Editing a nanobody against an MD-2-related protein

The target is an MD-2-related lipid-recognition domain-containing protein from Mortierellaceae.

Target sequence: MSFISGQIVPSPNAAGASHIGPNSRIEIHLNDVSLQDAPSTLLAEGIVITGPSSQLSFPIPFCLTYDHHRVEERFSYSISVRVTDLSPTKKDQLTWITTTRCSVLNCGNPKSDINVTVDPIVGDQ

Starting nanobody, numbered sequentially along the chain: DVQLQASGGGSVQAGGSLRLSCVASQNISSFFSLGWYRQVPGSQRERVALIAPDYTLYAGSVEGRFTISRDNAKNSIYLQMNNLKPEDSAVYYCRASNDRDYWGQGTQVTVSS

Predicted structure:
């Protein structure tokens, strides 16, 4: 098993955002993104949950374990993050997402101290 | 450098439909996310629809009425807009993003009551 690590940070356009709020499910995915048009293949996943009276201030650290034998040198890999609301009234609505590629592992890309930028999803607009 | 050409805007009465198109100068399969945004003068640009490998999402105000789609063979991104309302009037911009953002020039949509 190998590790990939870094932190989740708000995008520059989300200036002033300090935290991911209560009742949140934060999913961190390591994906094989080599195939155009096809869904990515999940290599590793981390899940962090904030309860009703807790929150996580940015930057939010993560560390994923993955099977390095599943990594092929010629393939492309990325980290993606999605955050969903767990409250009963907003069940499973996305609140933060990655909208840009965060390349990792191969082709000179990092495996540690990775900044994964997330964008907020503005309310019910 | 990537260029995006938006088209399909126009004037329509409320309840009508329009289909926006955006043609990319490069293979759209190379982008992480593709989307449509809109802007009314004096306001911030707002996300209307976004498609990425792990999600498709819509602004709440357009959900059920608008559909984003892509055609990789034509390097094109579409927004089908049904049951249009006057508040949908805006300049619509397509966006393609990998580790950088690329924006179309915009196409005007005007919905009259």
């Amino acid at each position: 098993m190998s590790f990939i690590s870094g932190q989740i940070v708000p995008s520059p356009n989300a200036a002033g955002a300090s935290h991911i709020g209560p009742n949140s499910r934060i999913e961190i995915h390591l994906n094989d993104v080599s195939l155009q048009d096809a869904p990515s293949t999940l290599l590793a996943e981390g899940i962090v949950i904030t309860g009703p009276s807790s929150q996580l201030s940015f930057p939010i650290p993560f560390c994923l374990t993955y099977d390095h034998h599943r990594v092929e040198e010629r393939f492309s890999y990325s980290i993606s993050v999605r955050v969903t609301d767990l409250s009963p009234t907003k069940k499973d609505q996305l609140t933060w997402i990655t909208t840009t590629r965060c390349s990792v592992l191969n082709c000179g890309n990092p495996k540690s101290d990775i900044n994964v930028t997330v964008d907020p999803i503005v309310g019910d607009q | 450098d990537v260029q995006l050409q938006a088209s399909g805007g126009g004037s329509v009465q409320a309840g009508g439909s329009l289909r926006l198109s955006c043609v990319a100068s490069q293979n759209i399969s190379s982008f992480f996310s593709l989307g449509w945004y809109r802007q009314v003068p004096g306001s911030q640009r707002e996300r209307v629809a976004l498609i990425a490998p792990d999600y498709t999402l819509y602004a709440g105000s357009v959900e059920g009425r608008f559909t984003i789609s892509r055609d990789n063979a034509k390097n094109s991104i579409y927004l089908q807009m049904n049951n249009l309302k006057p508040e949908d009037s805006a300049v619509y911009y397509c966006r393609a993003s990998n580790d950088r953002d690329y924006w179309g020039q915009g196409t005007q949509v005007t919905v009259s009551s």

Every structure and outcome here was computed, and none comes from a binding measurement.

Trial 1. Phe32Tyr/Asn98Asp changed a CDR1 ring that lay along target residues Thr98 to Arg101, and a CDR3 residue whose backbone hydrogen-bonded to that of target Arg101. The pair was predicted to be harmless but no real help, so the starting design stayed. Tyr32 added a hydrogen bond to target Thr98, and Asp98 kept the backbone link. Both preserved much of the original fit.

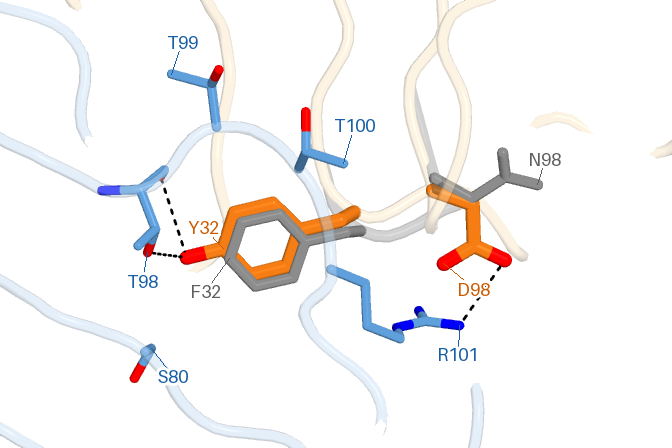
Phe32Tyr/Asn98Asp by target Thr98 to Arg101, with old side chains gray, new ones orange and target residues blue. These views use one predicted model apiece and draw its polar contacts as dashes; the text follows the consensus of the predictions, so the two can differ.

Trial 2. In Ser29Asp/Ser33Arg/Arg95Asn, the first serine had grazed target Gln36 and Asp37, while Ser33 in CDR1 and Arg95 in CDR3 both hydrogen-bonded to target Thr99. The calculation disfavored the variant, and it was dropped. No reliable binding arrangement emerged, possibly because both partners of target Thr99 changed at once.

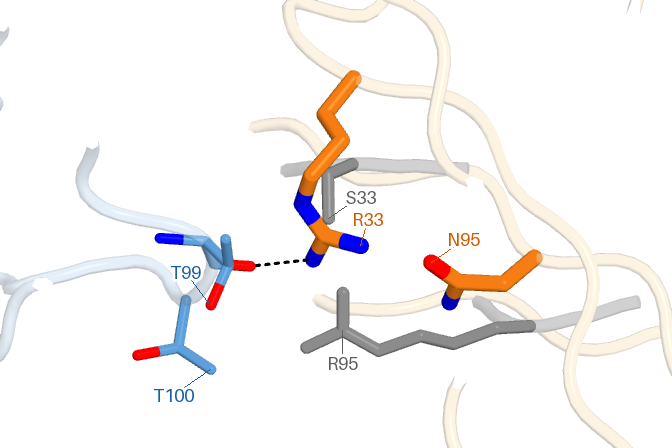
Ser33Arg/Arg95Asn beside target Thr99 and Thr100.

Trial 3. Ser29His/Arg95Ser/Asn98His replaced the light contact near target Gln36, the arginine bonded to target Thr99, and the residue paired with target Arg101's backbone. These edits were predicted to destabilize the complex and were not kept. The nanobody's placement became uncertain; serine may simply be too short to do the arginine's job.

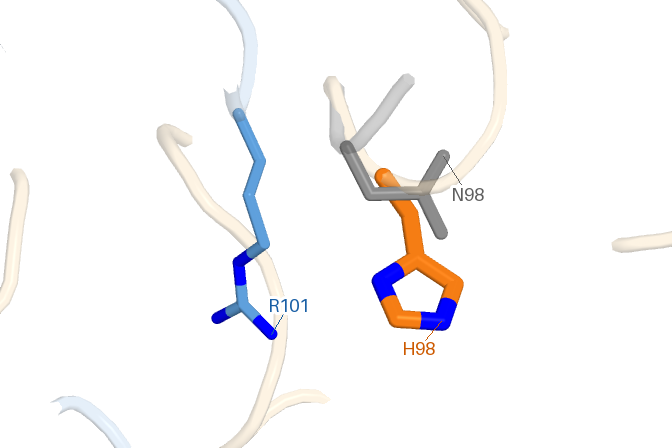
Asn98His near target Arg101, with the variant overlaid on the earlier design's pose.

Trial 4. Asn98Asp/Asp99Glu edited neighbors in CDR3, one backbone-bonded to target Arg101 and the other only brushing it. The calculation favored the pair, which became the best design so far. Asp98 held the backbone bond, while Glu99 lay against target Arg101, formed a salt bridge with it and hydrogen-bonded to target Ser103. Glutamate's extra carbon probably brought the charge within reach.

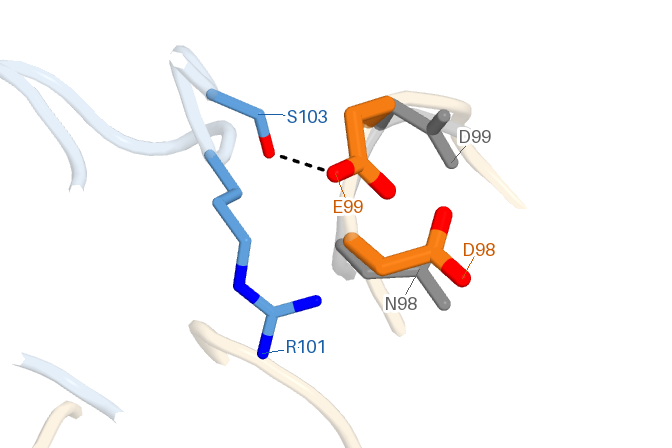
Asn98Asp/Asp99Glu with target Arg101 and Ser103.

Trial 5. Phe31Trp/Phe32Gln/Ser97Trp/Glu99Ser altered two loops. Phe31 had skimmed target Arg101, Phe32 covered target Thr99 to Arg101, Ser97 lightly met the two threonines there, and Glu99 made the salt bridge. Predicted to be very harmful, the set was discarded. It had no dependable pose, perhaps because it removed a packing ring and a charge pair while adding two bulky tryptophans.

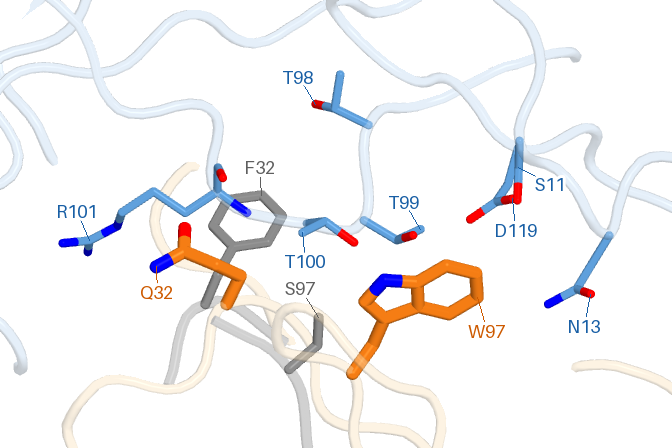
Phe32Gln/Ser97Trp near target Thr98 to Arg101 and Asp119.

Trial 6. Leu57Met/Asp98Asn changed a CDR2 leucine resting on target Ile97 and Ile121, and restored the original residue opposite target Arg101. The calculation strongly disfavored this, and the trial 4 design stood. The complex could not be modelled with confidence. The earlier contacts do not explain so large a loss from such mild edits.

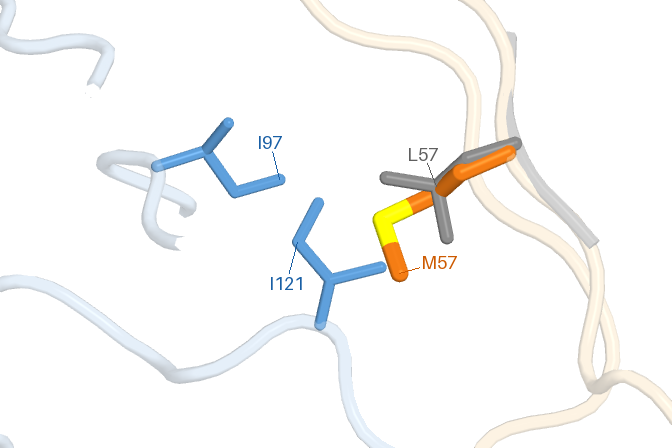
Leu57Met next to target Ile97 and Ile121.

Trial 7. Glu99Asp/Asp101Val shortened the acid that engaged target Arg101 and Ser103, and replaced a CDR3 aspartate at the edge of target Thr100. The pair was predicted to stabilize the complex and became the best design so far. Asp99 lost the salt bridge but kept its other contacts, and Val101 remained peripheral. The nanobody's Ser97 now pressed against target Thr100 and hydrogen-bonded to the backbone of target Thr99. Removing the charge at nanobody position 101 may have let the loop settle closer.

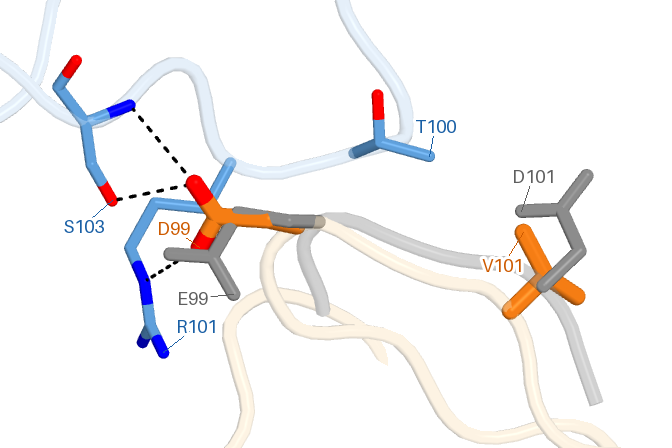
Glu99Asp/Asp101Val with target Thr100, Arg101 and Ser103.

Trial 8. Phe32Tyr/Ala52Leu/Leu57Asn/Val101Ile touched all three loops. Phe32 had lain along target Thr98 to Arg101, Ala52 had no consistent partner, Leu57 met target Ile97 and Ile121, and Val101 grazed target Thr100. The combination was predicted to be helpful and was carried forward. Tyr32 hydrogen-bonded to target Thr98, Leu52 brushed target Ile97 to Thr99, and Ile101 sat against target Thr100, while Asn57 made only faint contacts. The nanobody's Asp54 gained a hydrogen bond to target Ser40, and its Tyr55 met target Arg82 but lost a bond to target Thr98's backbone. Larger nonpolar side chains may have filled gaps, though no single edit can be credited.

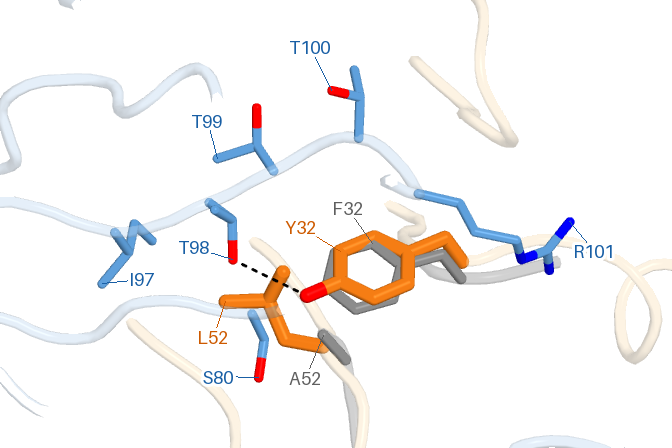
Phe32Tyr/Ala52Leu along target Ile97 to Arg101.

Trial 9. Ser30Thr/Leu52Lys/Asp54Phe/Arg95Phe replaced the leucine near target Ile97 and three hydrogen-bonding residues: Ser30, linked through its backbone to target Arg101; Asp54, linked to target Ser40; and Arg95, linked to target Thr99. Heavily disfavored by the calculation, the variant was set aside. Its binding mode was unresolved. Phenylalanine cannot supply either lost side-chain hydrogen bond, which may have contributed.

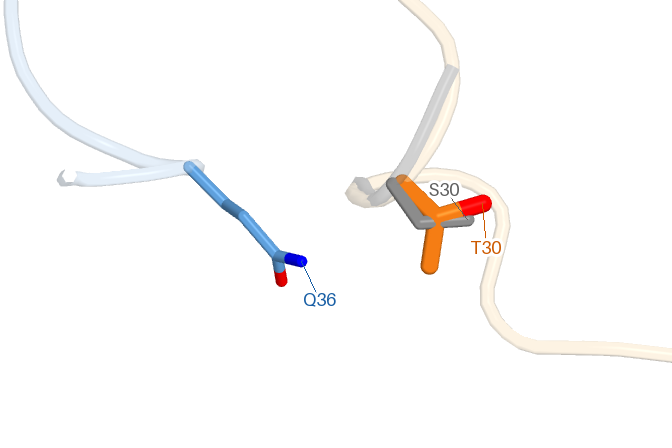
Ser30Thr near target Gln36, with the variant overlaid on the earlier design's pose.

Trial 10. Tyr55Trp/Asp98Ser enlarged a CDR2 ring lying against target Arg82 and Leu94, and changed the acid backbone-bonded to target Arg101. The edits were predicted to destabilize the complex greatly and were rejected. Trp55 kept target Leu94 but traded target Arg82 for Ile97, while Ser98 retained the backbone bond. An awkwardly large ring or the lost negative charge could be responsible, but the contacts hardly account for the size of the drop.

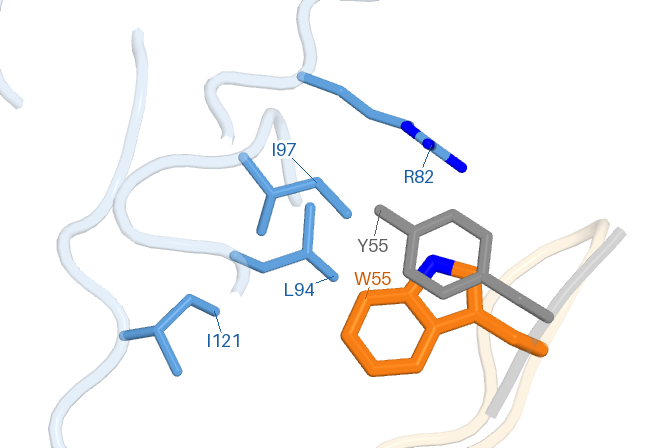
Tyr55Trp among target Arg82, Leu94, Ile97 and Ile121.

Trial 11. Ser97Ala/Ile101Val trimmed two CDR3 residues resting on target Thr100, the serine also bonding to target Thr99's backbone. The change was predicted to be essentially harmless, with no gain, so the trial 8 design remained. Both smaller residues made only glancing contact and the hydrogen bond disappeared, suggesting that these interactions were dispensable here.

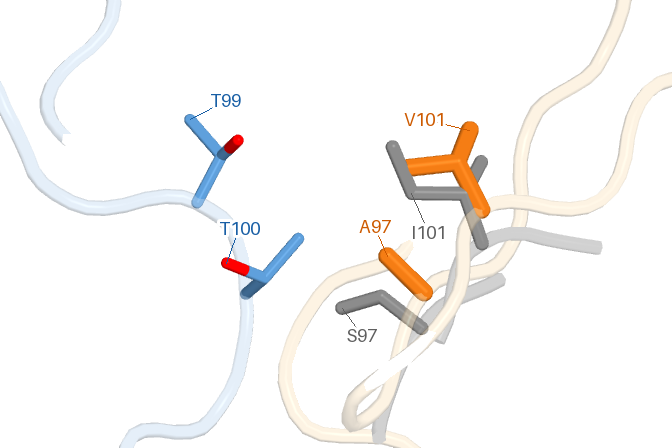
Ser97Ala/Ile101Val beside target Thr99 and Thr100.

Trial 12. Pro53Glu/Tyr55Leu/Asp99Glu changed a CDR2 proline with no lasting contact, the tyrosine on target Arg82 and Leu94, and an aspartate that by now only skimmed target Thr100 and Arg101. The calculation favored the trio, making it the best design so far. Glu53 lay against target Pro39 and Ser40, hydrogen-bonding to the serine's side chain and backbone. Leu55 kept the tyrosine's partners, and Glu99 regained the salt bridge to target Arg101 and the bond to target Ser103. The nanobody's Tyr32 also gripped target Thr98 more closely, although its Asp54 let go of target Ser40 and its Leu50 eased off target Thr99. The long reach of the two glutamates probably outweighed those losses.

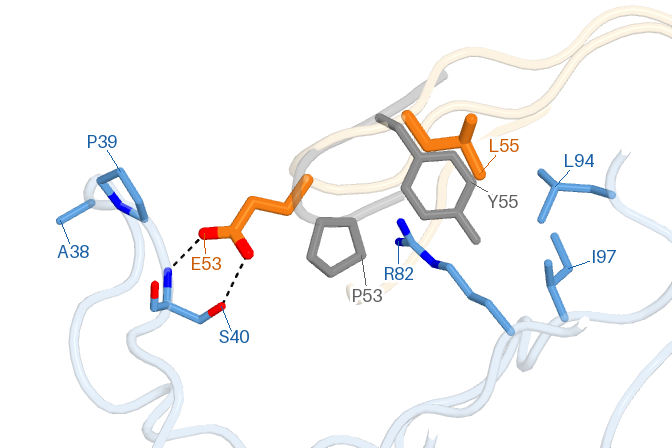
Pro53Glu/Tyr55Leu with target Pro39, Ser40, Arg82 and Leu94.

Trial 13. In Ser33Pro/Asn57Val/Glu99Thr/Ile101Trp, Ser33 had bonded to target Thr99's backbone, Asn57 grazed target Leu94 and Ile121, Glu99 held target Arg101 and Ser103, and Ile101 met target Thr100. This set was predicted to be severely harmful and went no further. No trustworthy pose was found. Proline cannot donate a hydrogen bond and threonine cannot form a salt bridge, so two anchors were probably lost together.

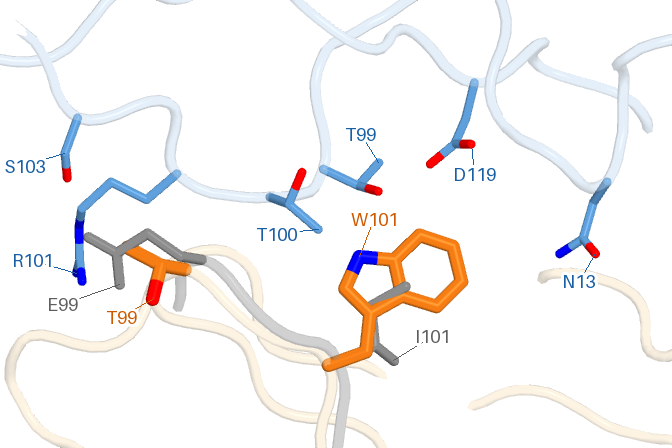
Glu99Thr/Ile101Trp near target Thr99, Thr100, Arg101 and Ser103, with the variant overlaid on the earlier design's pose.

Trial 14. Leu52Glu/Glu99Lys put an acid in place of the leucine on target Ile97 and reversed the charge facing target Arg101. The pair was predicted to destabilize the complex sharply and was dropped. The model gave no clear placement. Lysine would be expected to repel the arginine, and glutamate is a poor match for a nonpolar isoleucine.

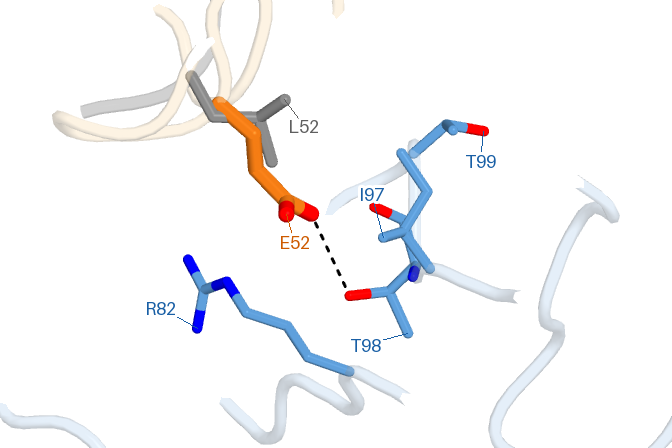
Leu52Glu near target Arg82 and Ile97 to Thr99.

Trial 15. Tyr32Lys/Leu52Ile/Arg95Lys replaced the ring that covered target Thr98 to Arg101 and bonded to Thr98, the leucine on target Ile97, and the arginine bonded to target Thr99. The calculation strongly disfavored the result, leaving the trial 12 design in place. Lys32 covered the same stretch without the hydrogen bonds, Ile52 met target Ile97 and Thr99, and Lys95 only grazed target Thr99 and Asp119. The nanobody's Glu53 also lost its hold on target Pro39 and Ser40. A few contacts appeared elsewhere, but apparently could not offset the missing hydrogen bonds.

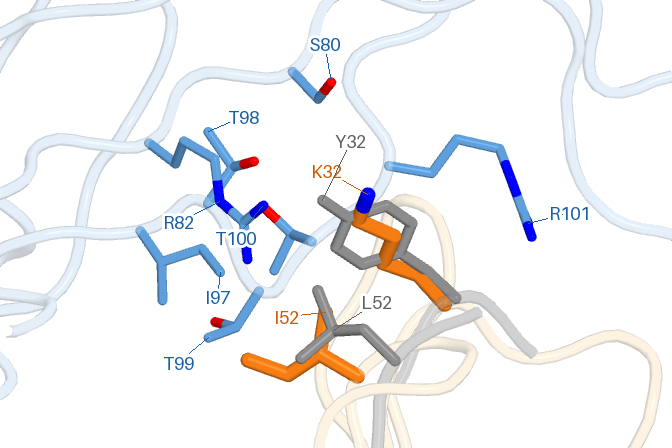
Tyr32Lys/Leu52Ile with target Arg82 and Ile97 to Arg101.

Trial 16. Tyr32Ala/Leu50Arg/Arg95Thr/Asp98Arg changed the ring over target Thr98 to Arg101, a leucine brushing target Thr99, the arginine bonded to that threonine, and the acid paired with target Arg101's backbone. The edits were predicted to be highly harmful and were not adopted. The nanobody had no convincing position, plausibly because it lost central contacts and gained a positive charge beside target Arg101.

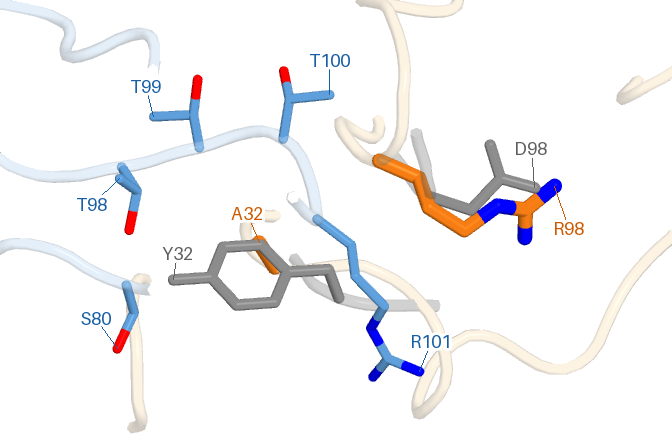
Tyr32Ala/Asp98Arg by target Thr98 to Arg101.

Trial 17. Asn27Ser/Leu50Tyr edited two lightly engaged residues, one in CDR1 near target Gln36 and one in CDR2 near target Thr99. The calculation disfavored them by a wide margin, and they were discarded. Ser27 had no steady partner. Tyr50 leaned on target Ile121, which the nanobody's framework Arg47 left for a bond to target Pro120's backbone. The nanobody's Glu53 lost its contacts with target Pro39 and the backbone of Ser40, so the larger ring may have shifted CDR2.

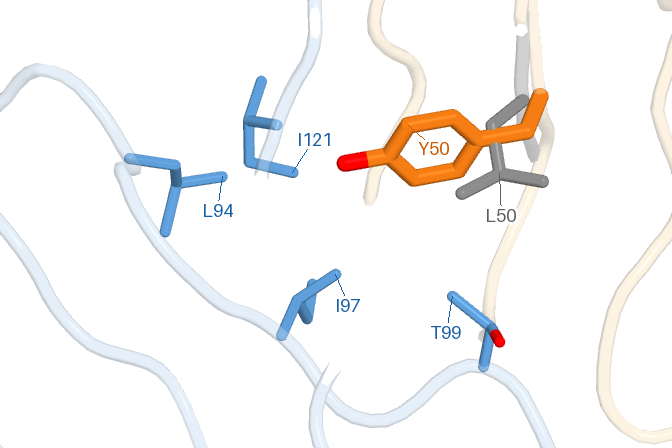
Leu50Tyr among target Leu94, Ile97, Thr99 and Ile121.

The overall best was the trial 12 design, which carried Phe32Tyr/Ala52Leu/Pro53Glu/Tyr55Leu/Leu57Asn/Asn98Asp/Asp99Glu/Asp101Ile. The calculation favored it far above the starting nanobody, and its interface was modelled with confidence.

Final sequence: DVQLQASGGGSVQAGGSLRLSCVASQNISSFYSLGWYRQVPGSQRERVALILEDLTNYAGSVEGRFTISRDNAKNSIYLQMNNLKPEDSAVYYCRASDERIYWGQGTQVTVSS

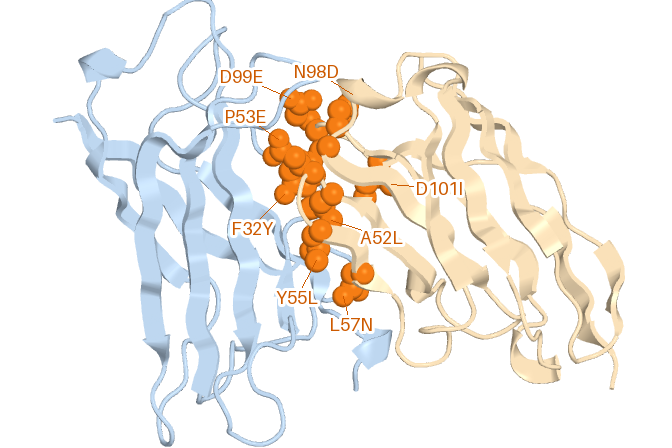
The whole final complex, with the target pale blue, the nanobody pale orange and side chains that differ from the start as orange spheres.

The predictions favor a binder built around target Thr98 to Arg101. On the nanobody, that means an aromatic ring at 32, with Ser33 and Arg95 hydrogen-bonding to target Thr99. Positions 30 and 98 bond to target Arg101 through their backbones, and acids at 98 and 99 suit its positive charge. Glutamate at 99 can form the salt bridge and reach target Ser103, though aspartate also served. Position 101 suits valine or isoleucine, and 97 tolerates serine or alanine.

In CDR2, the predictions favor Leu52 against target Ile97, Glu53 reaching target Ser40, Asp54 forming a salt bridge with target Arg82, and Leu55 against target Arg82 and Leu94.

They argue against replacing Ser33 or Arg95, removing the ring at 32, placing positive charges near target Arg101, charging position 52, or putting bulkier residues at 50 and 55. Every trial combined edits, so these preferences are inferred from groups of changes.